User: What is the target?

Model: It is a 3-hydroxymyristoyl/3-hydroxydecanoyl-(acyl carrier protein) dehydratase from Erwiniaceae, or possibly one domain of it. The site spans a short helix and neighbouring loops and strands.

User: The binder is a nanobody, and both chains are numbered sequentially.

Target: MPGLSEELSHFVVSPPQLICHEGEPDNMRCCFIFTADFSGFHGHFPGNPVLPGIVQIMLARYTAAAGKRARLIGVRRCKFLHSIKPGDTVSVDVKPGRHTGEYQAAIACNHIPCTRIVFELEHTGAWQ

Starting binder: QVQLQESGGGLVQPGGSLRLSCAASGSTFGIHHMGWYRQDPGKGRELVALIVNNGKKIYAGSVKGRFTISRDNAKNTVYLEMSSLKPEDTAVYYCNAVLLTGTGLYIHFWGQGTQVTVSS

The predicted pose of the binder on its target:
């Protein structure tokens, strides 16, 4: 898993970027595109690579951290709607949840909603 | 709104080289990345290489070291230099451009494809 965190940055095509509405911070967005040889697909599944749920949680954490250190405390809810495959344009949008340290992630592939995650981080700091 | 025109495909012997070109026209402001996918009959499209507007390049492991993607910004044209070609590289190659809209939407545009055949 630690090696996957470093490998993830290789597949970032749009780094974490703060999105504002009406001059107010709204969400953090990151975009990924993976090749089939990304080690996050290993064993999942032979001949039909699909991005595992744990790796999708790592994308959400990566996006929320926005270049800072962020330890995952827990995942409160995770809903998987559609598979993510190599070559998909994967957009990750993260916004603050209802409690300090809580975040909500929406992951889409080619504009199709793929995953929603509610999770908690430590040491995220305020987004700038 | 973005039109893609591919060229450079053809028949080549193993070990040979080809250069694919993809010229983008139309509403090209906002193109975020361009790349090449390939497809064998009866199979899904495989990402081969892409280049991001910030210059970052990503290659499939199967082509790394043999293929080089590049962009001529003045011509809005992306190239794929293919060398040391193998029969396994035989496919229809599709150019892809992905536009990032002002509302943050990623919109895909595709060329019609160009055949690459590697045969002895």
């Amino acid at each position: 898993m630690p090696g996957l965190s470093e490998e993830l940055s290789h597949f970032v095509v749009s780094p974490p970027q703060l999105i504002c509405h009406e001059g107010e911070p709204d969400n953090m967005r990151c975009c990924f595109i993976f090749t089939a040889d990304f080690s996050g697909f290993h064993g999942h599944f032979p001949g039909n690579p699909v991005l595992p749920g744990i790796v999708q949680i790592m994308l959400a954490r990566y996006t929320a951290a926005a270049g800072k250190r962020a330890r995952l405390i827990g995942v409160r809810r995770c809903k998987f709607l559609h598979s993510i495959k190599p070559g998909d344009t994967v957009s990750v949008d993260v916004k603050p949840g209802r409690h300090t340290g809580e975040y909500q992630a929406a992951i889409a592939c080619n504009h199709i909603p793929c995953t929603r995650i509610v999770f908690e981080l430590e040491h995220t700091g305020a987004w700038q | 709104q973005v039109q893609l025109q591919e060229s450079g495909g053809g028949l080549v012997q193993p070990g040979g080289s080809l250069r694919l070109s993809c010229a983008a026209s139309g509403s090209t402001f906002g193109i975020h990345h361009m790349g090449w996918y390939r497809q064998d009959p009866g199979k899904g499209r495989e990402l081969v290489a892409l280049i991001v507007n910030n210059g970052k390049k990503i290659y499939a492991g199967s082509v790394k070291g043999r293929f080089t993607i590049s962009r001529d910004n003045a011509k809005n044209t992306v190239y794929l230099e293919m060398s040391s070609l193998k029969p396994e590289d035989t496919a229809v190659y599709y150019c892809n451009a992905v536009l990032l809209t002002g509302t943050g939407l990623y919109i895909h545009f595709w060329g019609q494809g160009t055949q690459v055949t590697v045969s002895s």

How do they meet?

Model: The binder's CDR1 and CDR2 lie against the target's Ser9 to Ser14 and Ile33, while CDR3 reaches Arg29, Cys31, Thr89 and His111. All structures and outcomes here are computed, not measured.

User: The binder's His32 touches the target's Val13 and Ser14, hydrogen-bonding to the Val13 backbone, and Leu105 rests on the target's His111. What happens to affinity with H32L and L105R?

Model: Predicted affinity falls sharply. Leu32 keeps only Ser14, while Arg105 still meets His111. The lost bond or the added charge could be responsible.

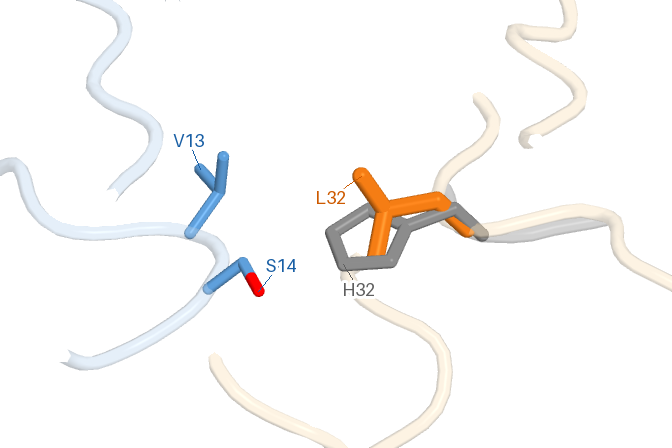
H32L beside the target's Val13 and Ser14, with the old side chain gray, the new one orange and target residues blue. Here and below, any dashes link polar atoms that lie close in one sampled model; only those that persist from model to model count as bonds in the text.

User: Leu50 touches the target's Ile33, and Lys56 bonds to the target backbone at Ser9, His10 and Val12. Would L50F, K56R and L105I make a stronger or weaker candidate?

Model: Much weaker, it seems, with no reliable pose predicted. Bulkier arginine may fit that cluster of backbone oxygens poorly, though any of the edits could be at fault.

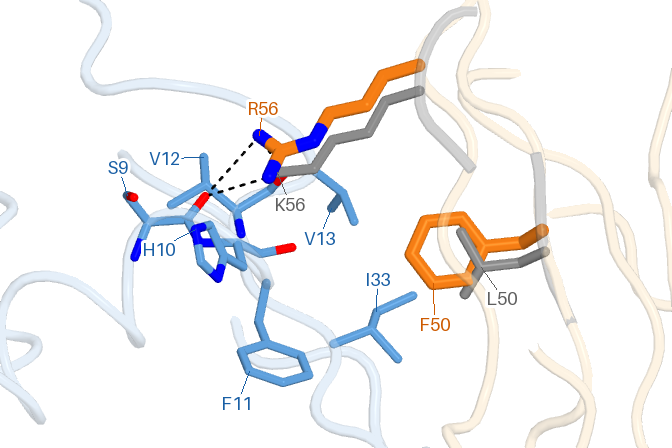
K56R and L50F with the target's Ser9 to Val13 and Ile33.

User: Val52 contacts the target's Val13, Ile58 its Phe11, and Val98 nothing consistently. Would V52A, I58N and V98P raise or lower binding?

Model: Most likely lower it greatly. The modelled placement becomes uncertain, perhaps because alanine and asparagine offer less hydrophobic surface, or because proline distorts CDR3.

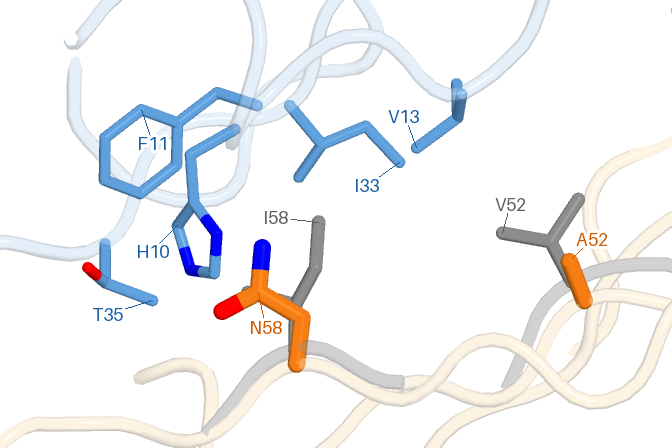
I58N and V52A overlaid on the earlier pose, near the target's Phe11 and Val13.

User: The binder's His33 lies on the target's Ile33, and Tyr59 grazes its Thr35 and Asp37. How does affinity respond to H33F and Y59L?

Model: Predicted affinity rises, making this the working design. Phe33 covers both Val13 and Ile33, although His32 stops packing against Val13. Leu59 remains peripheral. A nonpolar ring plausibly suits that greasy patch, but the edits are not separated.

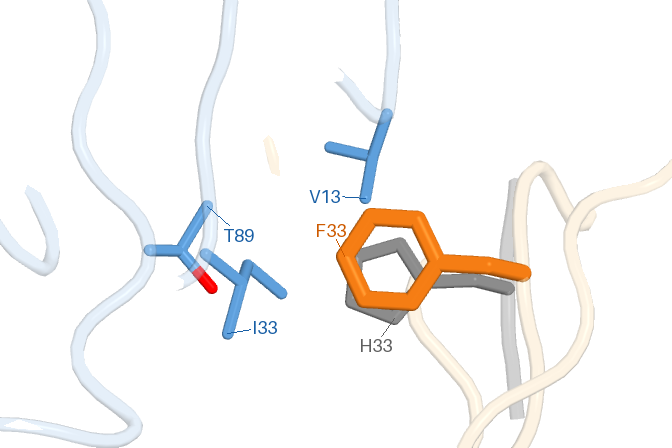
H33F with the target's Val13, Ile33 and Thr89.

User: Tyr106 now bonds to the target's Ser14 and, through its backbone, His111, while touching Cys31 and Thr89. Leu50 and Val52 meet its Ile33 and Val13. Is a mutant with L50M, V52P and Y106F stronger or weaker?

Model: Far weaker, by prediction, and it has no dependable pose. Phenylalanine lacks tyrosine's hydroxyl, and proline may strain CDR2.

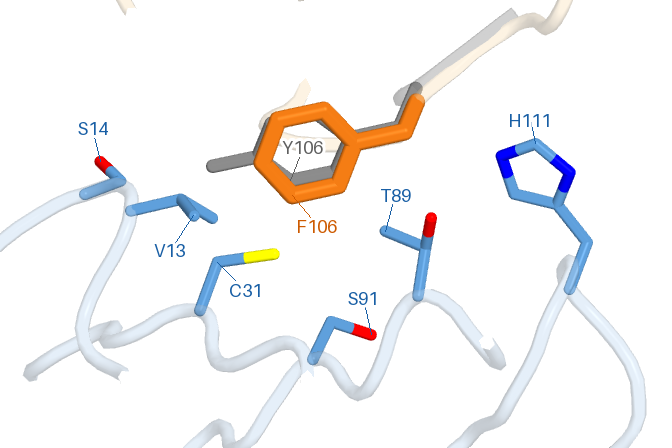
Y106F overlaid on the earlier pose, near the target's Ser14, Cys31, Thr89 and His111.

User: Gly104 makes a backbone bond to the target's Arg29, which Thr103 brushes, and Ile58 sits on its Phe11. Would I58H, T103Y and G104W raise or lower binding?

Model: They would be expected to lower it steeply, with no clear placement. The loop may need glycine's flexibility, or histidine may be too polar for Phe11.

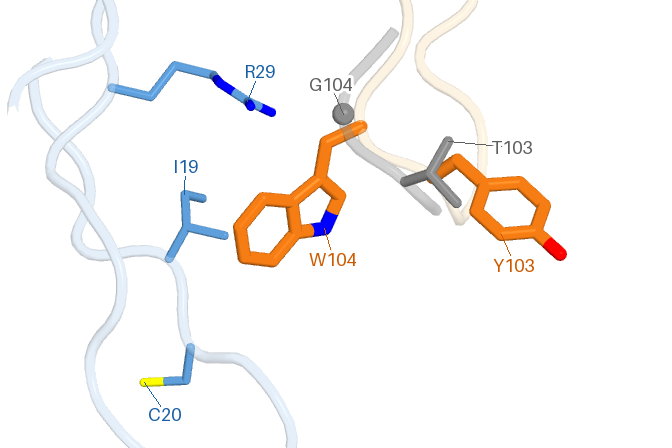
G104W and T103Y overlaid on the earlier pose, near the target's Ile19, Cys20 and Arg29.

User: With Phe33 on the target's Val13 and Ile33, and Thr103 at the fringe, what do F33W and T103Y do to affinity?

Model: Predicted affinity holds steady, so the working design stays. Trp33 also reaches the target's Thr89, and Tyr103 skims His21. The binder's Lys64 gains a salt bridge to Asp37, but Leu47 and Ala60 leave Thr35. Gains and losses may cancel.

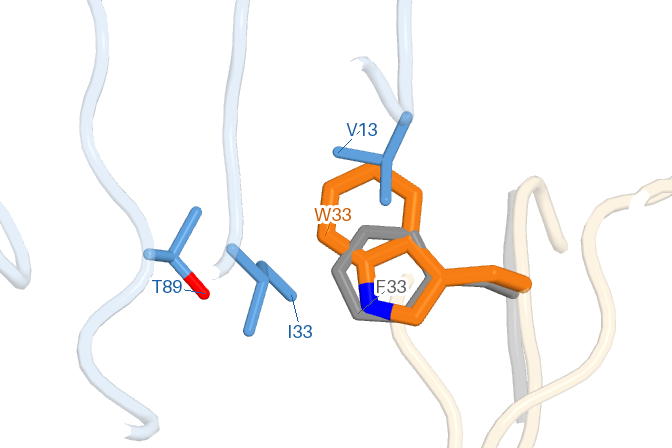
F33W with the target's Val13, Ile33 and Thr89.

User: His32 holds the target's Val13 backbone and Ser14, Lys57 grazes its His10, and Leu105 meets its His111. Would H32F, K57T and L105R be stronger or weaker?

Model: Much weaker, the predictions suggest. Phe32 touches Val13 and Ser14 without the hydrogen bond, Thr57 makes no lasting contact, and Arg105 stays on His111. Both Arg105 mutants fare badly, which casts suspicion on that charge, though both also replace His32.

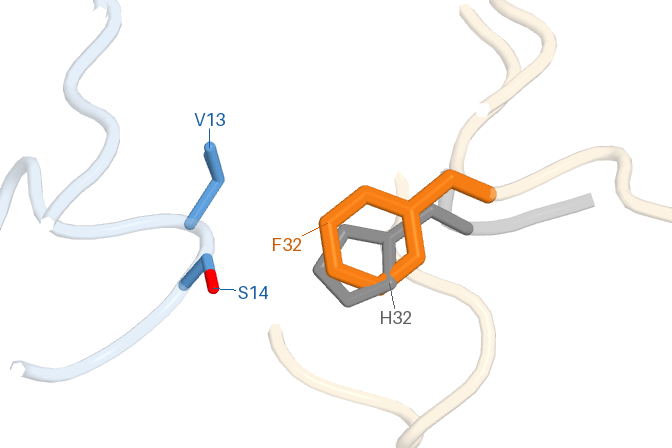
H32F with the target's Val13 and Ser14.

User: Leu105 and Tyr106 together cover the target's His111, Ser14, Cys31 and Thr89. Would L105G and Y106L raise or lower binding?

Model: Lower it, by prediction. Gly105 merely brushes the target's Arg29, and Leu106 keeps only Cys31 and the backbone bond to His111. The binder's His108 loses its bond to Thr89, and Leu47 and Ala60 leave Thr35. Smaller side chains probably leave this surface underfilled.

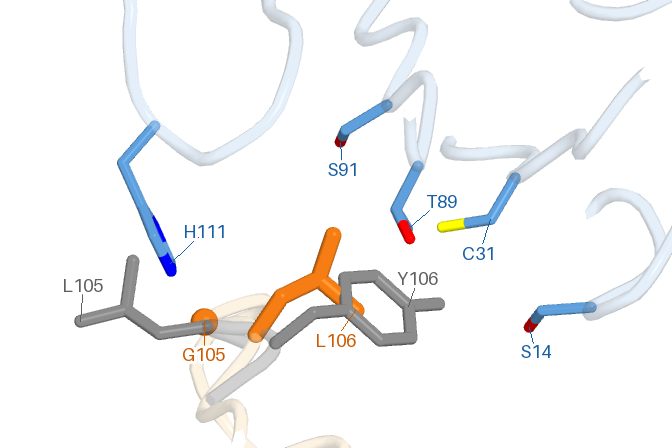
Y106L and L105G with the target's Ser14, Cys31, Thr89, Ser91 and His111.

User: His32 and Val52 flank the target's Val13, and Ile58 contacts its Phe11. What happens with H32N, V52F and I58F?

Model: Predicted affinity drops steeply, and no convincing pose emerges. The new rings may crowd CDR2 where compact aliphatic side chains fit.

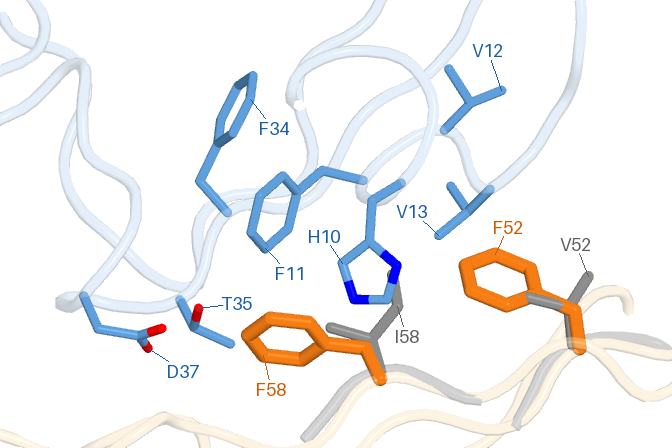
I58F and V52F overlaid on the earlier pose, near the target's Phe11, Val13 and Thr35.

User: The binder's Phe29 and Leu100 have no stable target contact, while Leu105 rests on the target's His111. Would F29S, L100D and L105P make a stronger or weaker candidate?

Model: Stronger, as modelled, and all three carry forward. Ser29 and Asp100 stay off the target, Pro105 keeps His111, and Thr103 now reaches the target's Ile19. Proline may steady the loop, though the other edits could act indirectly.

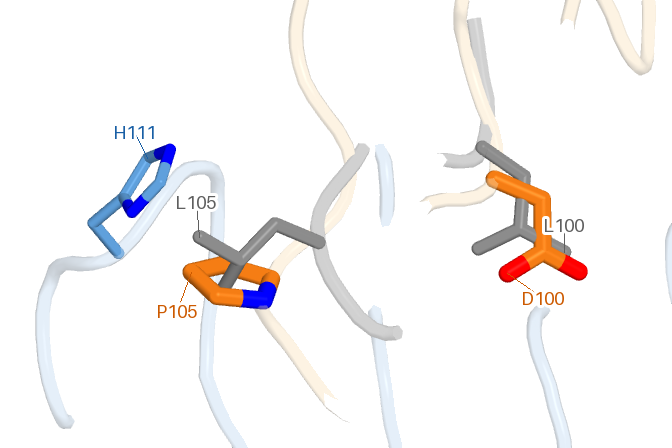
L105P and L100D with the target's His111.

User: Phe33 covers the target's Val13 and Ile33, Pro105 meets its His111, and Asp100 is free. Would F33H, D100L and P105K raise or lower binding?

Model: Most likely lower it greatly. In the model, His33 keeps only Ile33, Leu100 and Lys105 lack steady contacts, and Thr103 leaves Ile19. Although His32 regains packing on Val13, nonpolar contact lost at binder positions 33 and 105 probably matters more.

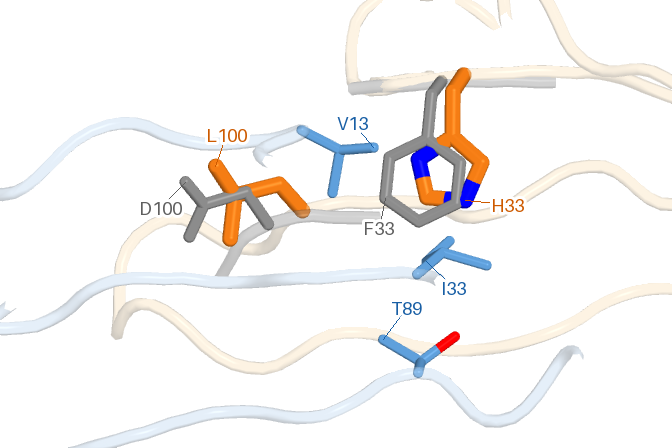
F33H and D100L with the target's Val13, Ile33 and Thr89.

User: Tyr106 now lies across the target's Arg29, Cys31 and Ser91, with its backbone bonded to His111. Leu59 skims its Thr35. How does affinity respond to L59R and Y106K?

Model: Predicted affinity falls a long way. Arg59 stays marginal and Lys106 retains only Cys31, although Gly102 and Thr103 gain backbone bonds to the target's Arg29. Lysine likely cannot replace the broad ring, and its charge may be unwelcome near arginine.

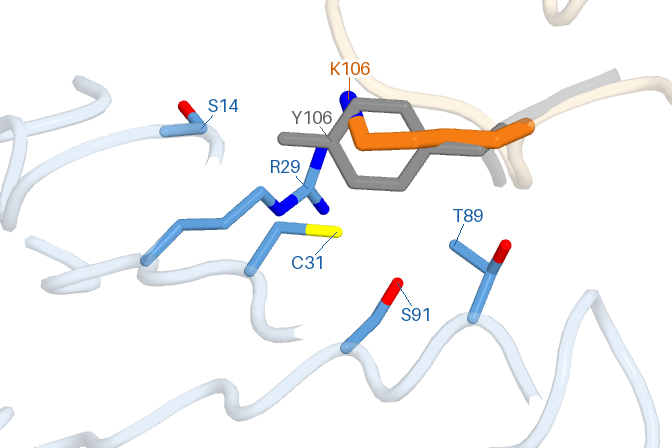
Y106K with the target's Arg29, Cys31 and Ser91.

User: His32 bonds to the target's Val13 and touches Ser14, His108 bonds to its Thr89, and Ile107 has no regular partner. Would H32L, I107V and H108T be stronger or weaker?

Model: Stronger, the predictions indicate, so this becomes the working design. Leu32 keeps Ser14, Val107 and Thr108 graze His111, and Gly102 gains a backbone bond to the target's Arg29. With both histidine bonds gone, the contacts do not fully explain the gain. Leu32 is evidently tolerated here, which points further toward Arg105 in the first mutant.

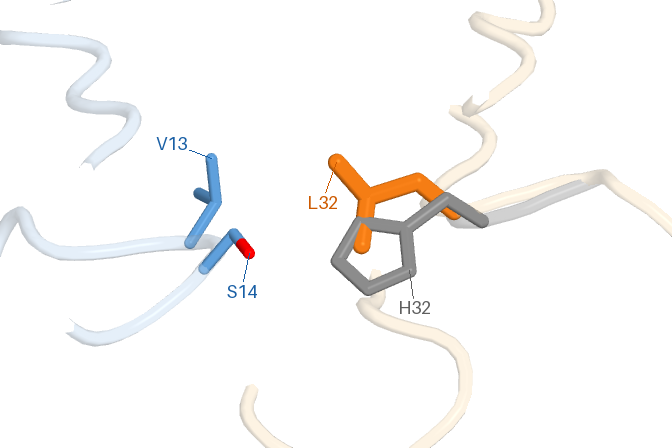
H32L with the target's Val13 and Ser14.

User: Phe33 sits on the target's Val13 and Ile33, and Gly104's backbone bonds to its Arg29. Would F33R and G104P raise or lower binding?

Model: They are expected to lower it severely, leaving no trustworthy pose. Arginine would put charge on a hydrophobic patch, and proline restricts the backbone and removes its amide hydrogen. Either could be the cause.

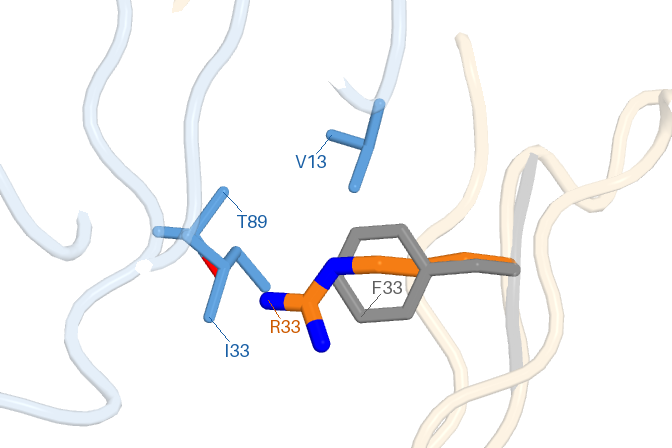
F33R overlaid on the earlier pose, near the target's Val13, Ile33 and Thr89.

User: Which design is best overall?

Model: The one carrying F29S, H32L, H33F, Y59L, L100D, L105P, I107V and H108T. It is predicted to bind far better than the start, with a confidently modelled interface.

Final binder: QVQLQESGGGLVQPGGSLRLSCAASGSTSGILFMGWYRQDPGKGRELVALIVNNGKKILAGSVKGRFTISRDNAKNTVYLEMSSLKPEDTAVYYCNAVLDTGTGPYVTFWGQGTQVTVSS

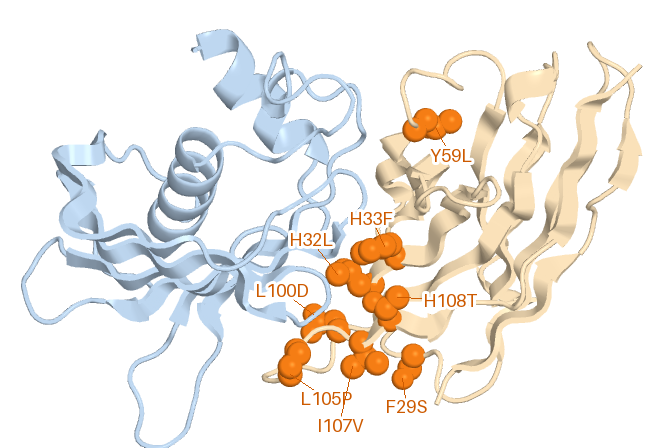
The final complex, with the target pale blue, the binder pale orange and side chains that differ from the start as orange spheres.

User: What does this target want from a binder?

Model: The predictions favor an aromatic ring at binder position 33 over the target's Val13 and Ile33, with aliphatic Leu50, Val52 and Ile58 covering Ile33, Val13 and Phe11. They favor keeping Lys56 at the target's helix backbone, and framework Tyr37 and Leu47 against its Gly87. In CDR3, they favor glycines at 102 and 104 bonding to the target's Arg29, proline at 105 on His111, and tyrosine at 106 across Arg29, Cys31 and Ser91.

The binder's histidine bonds from 32 and 108 appear dispensable. The predictions disfavor positive charge at 33, 105 or 106, shrinking 105 and 106 together, and replacing Gly104 or the CDR2 contact residues. Because the edits come in groups, each single-position preference remains an inference.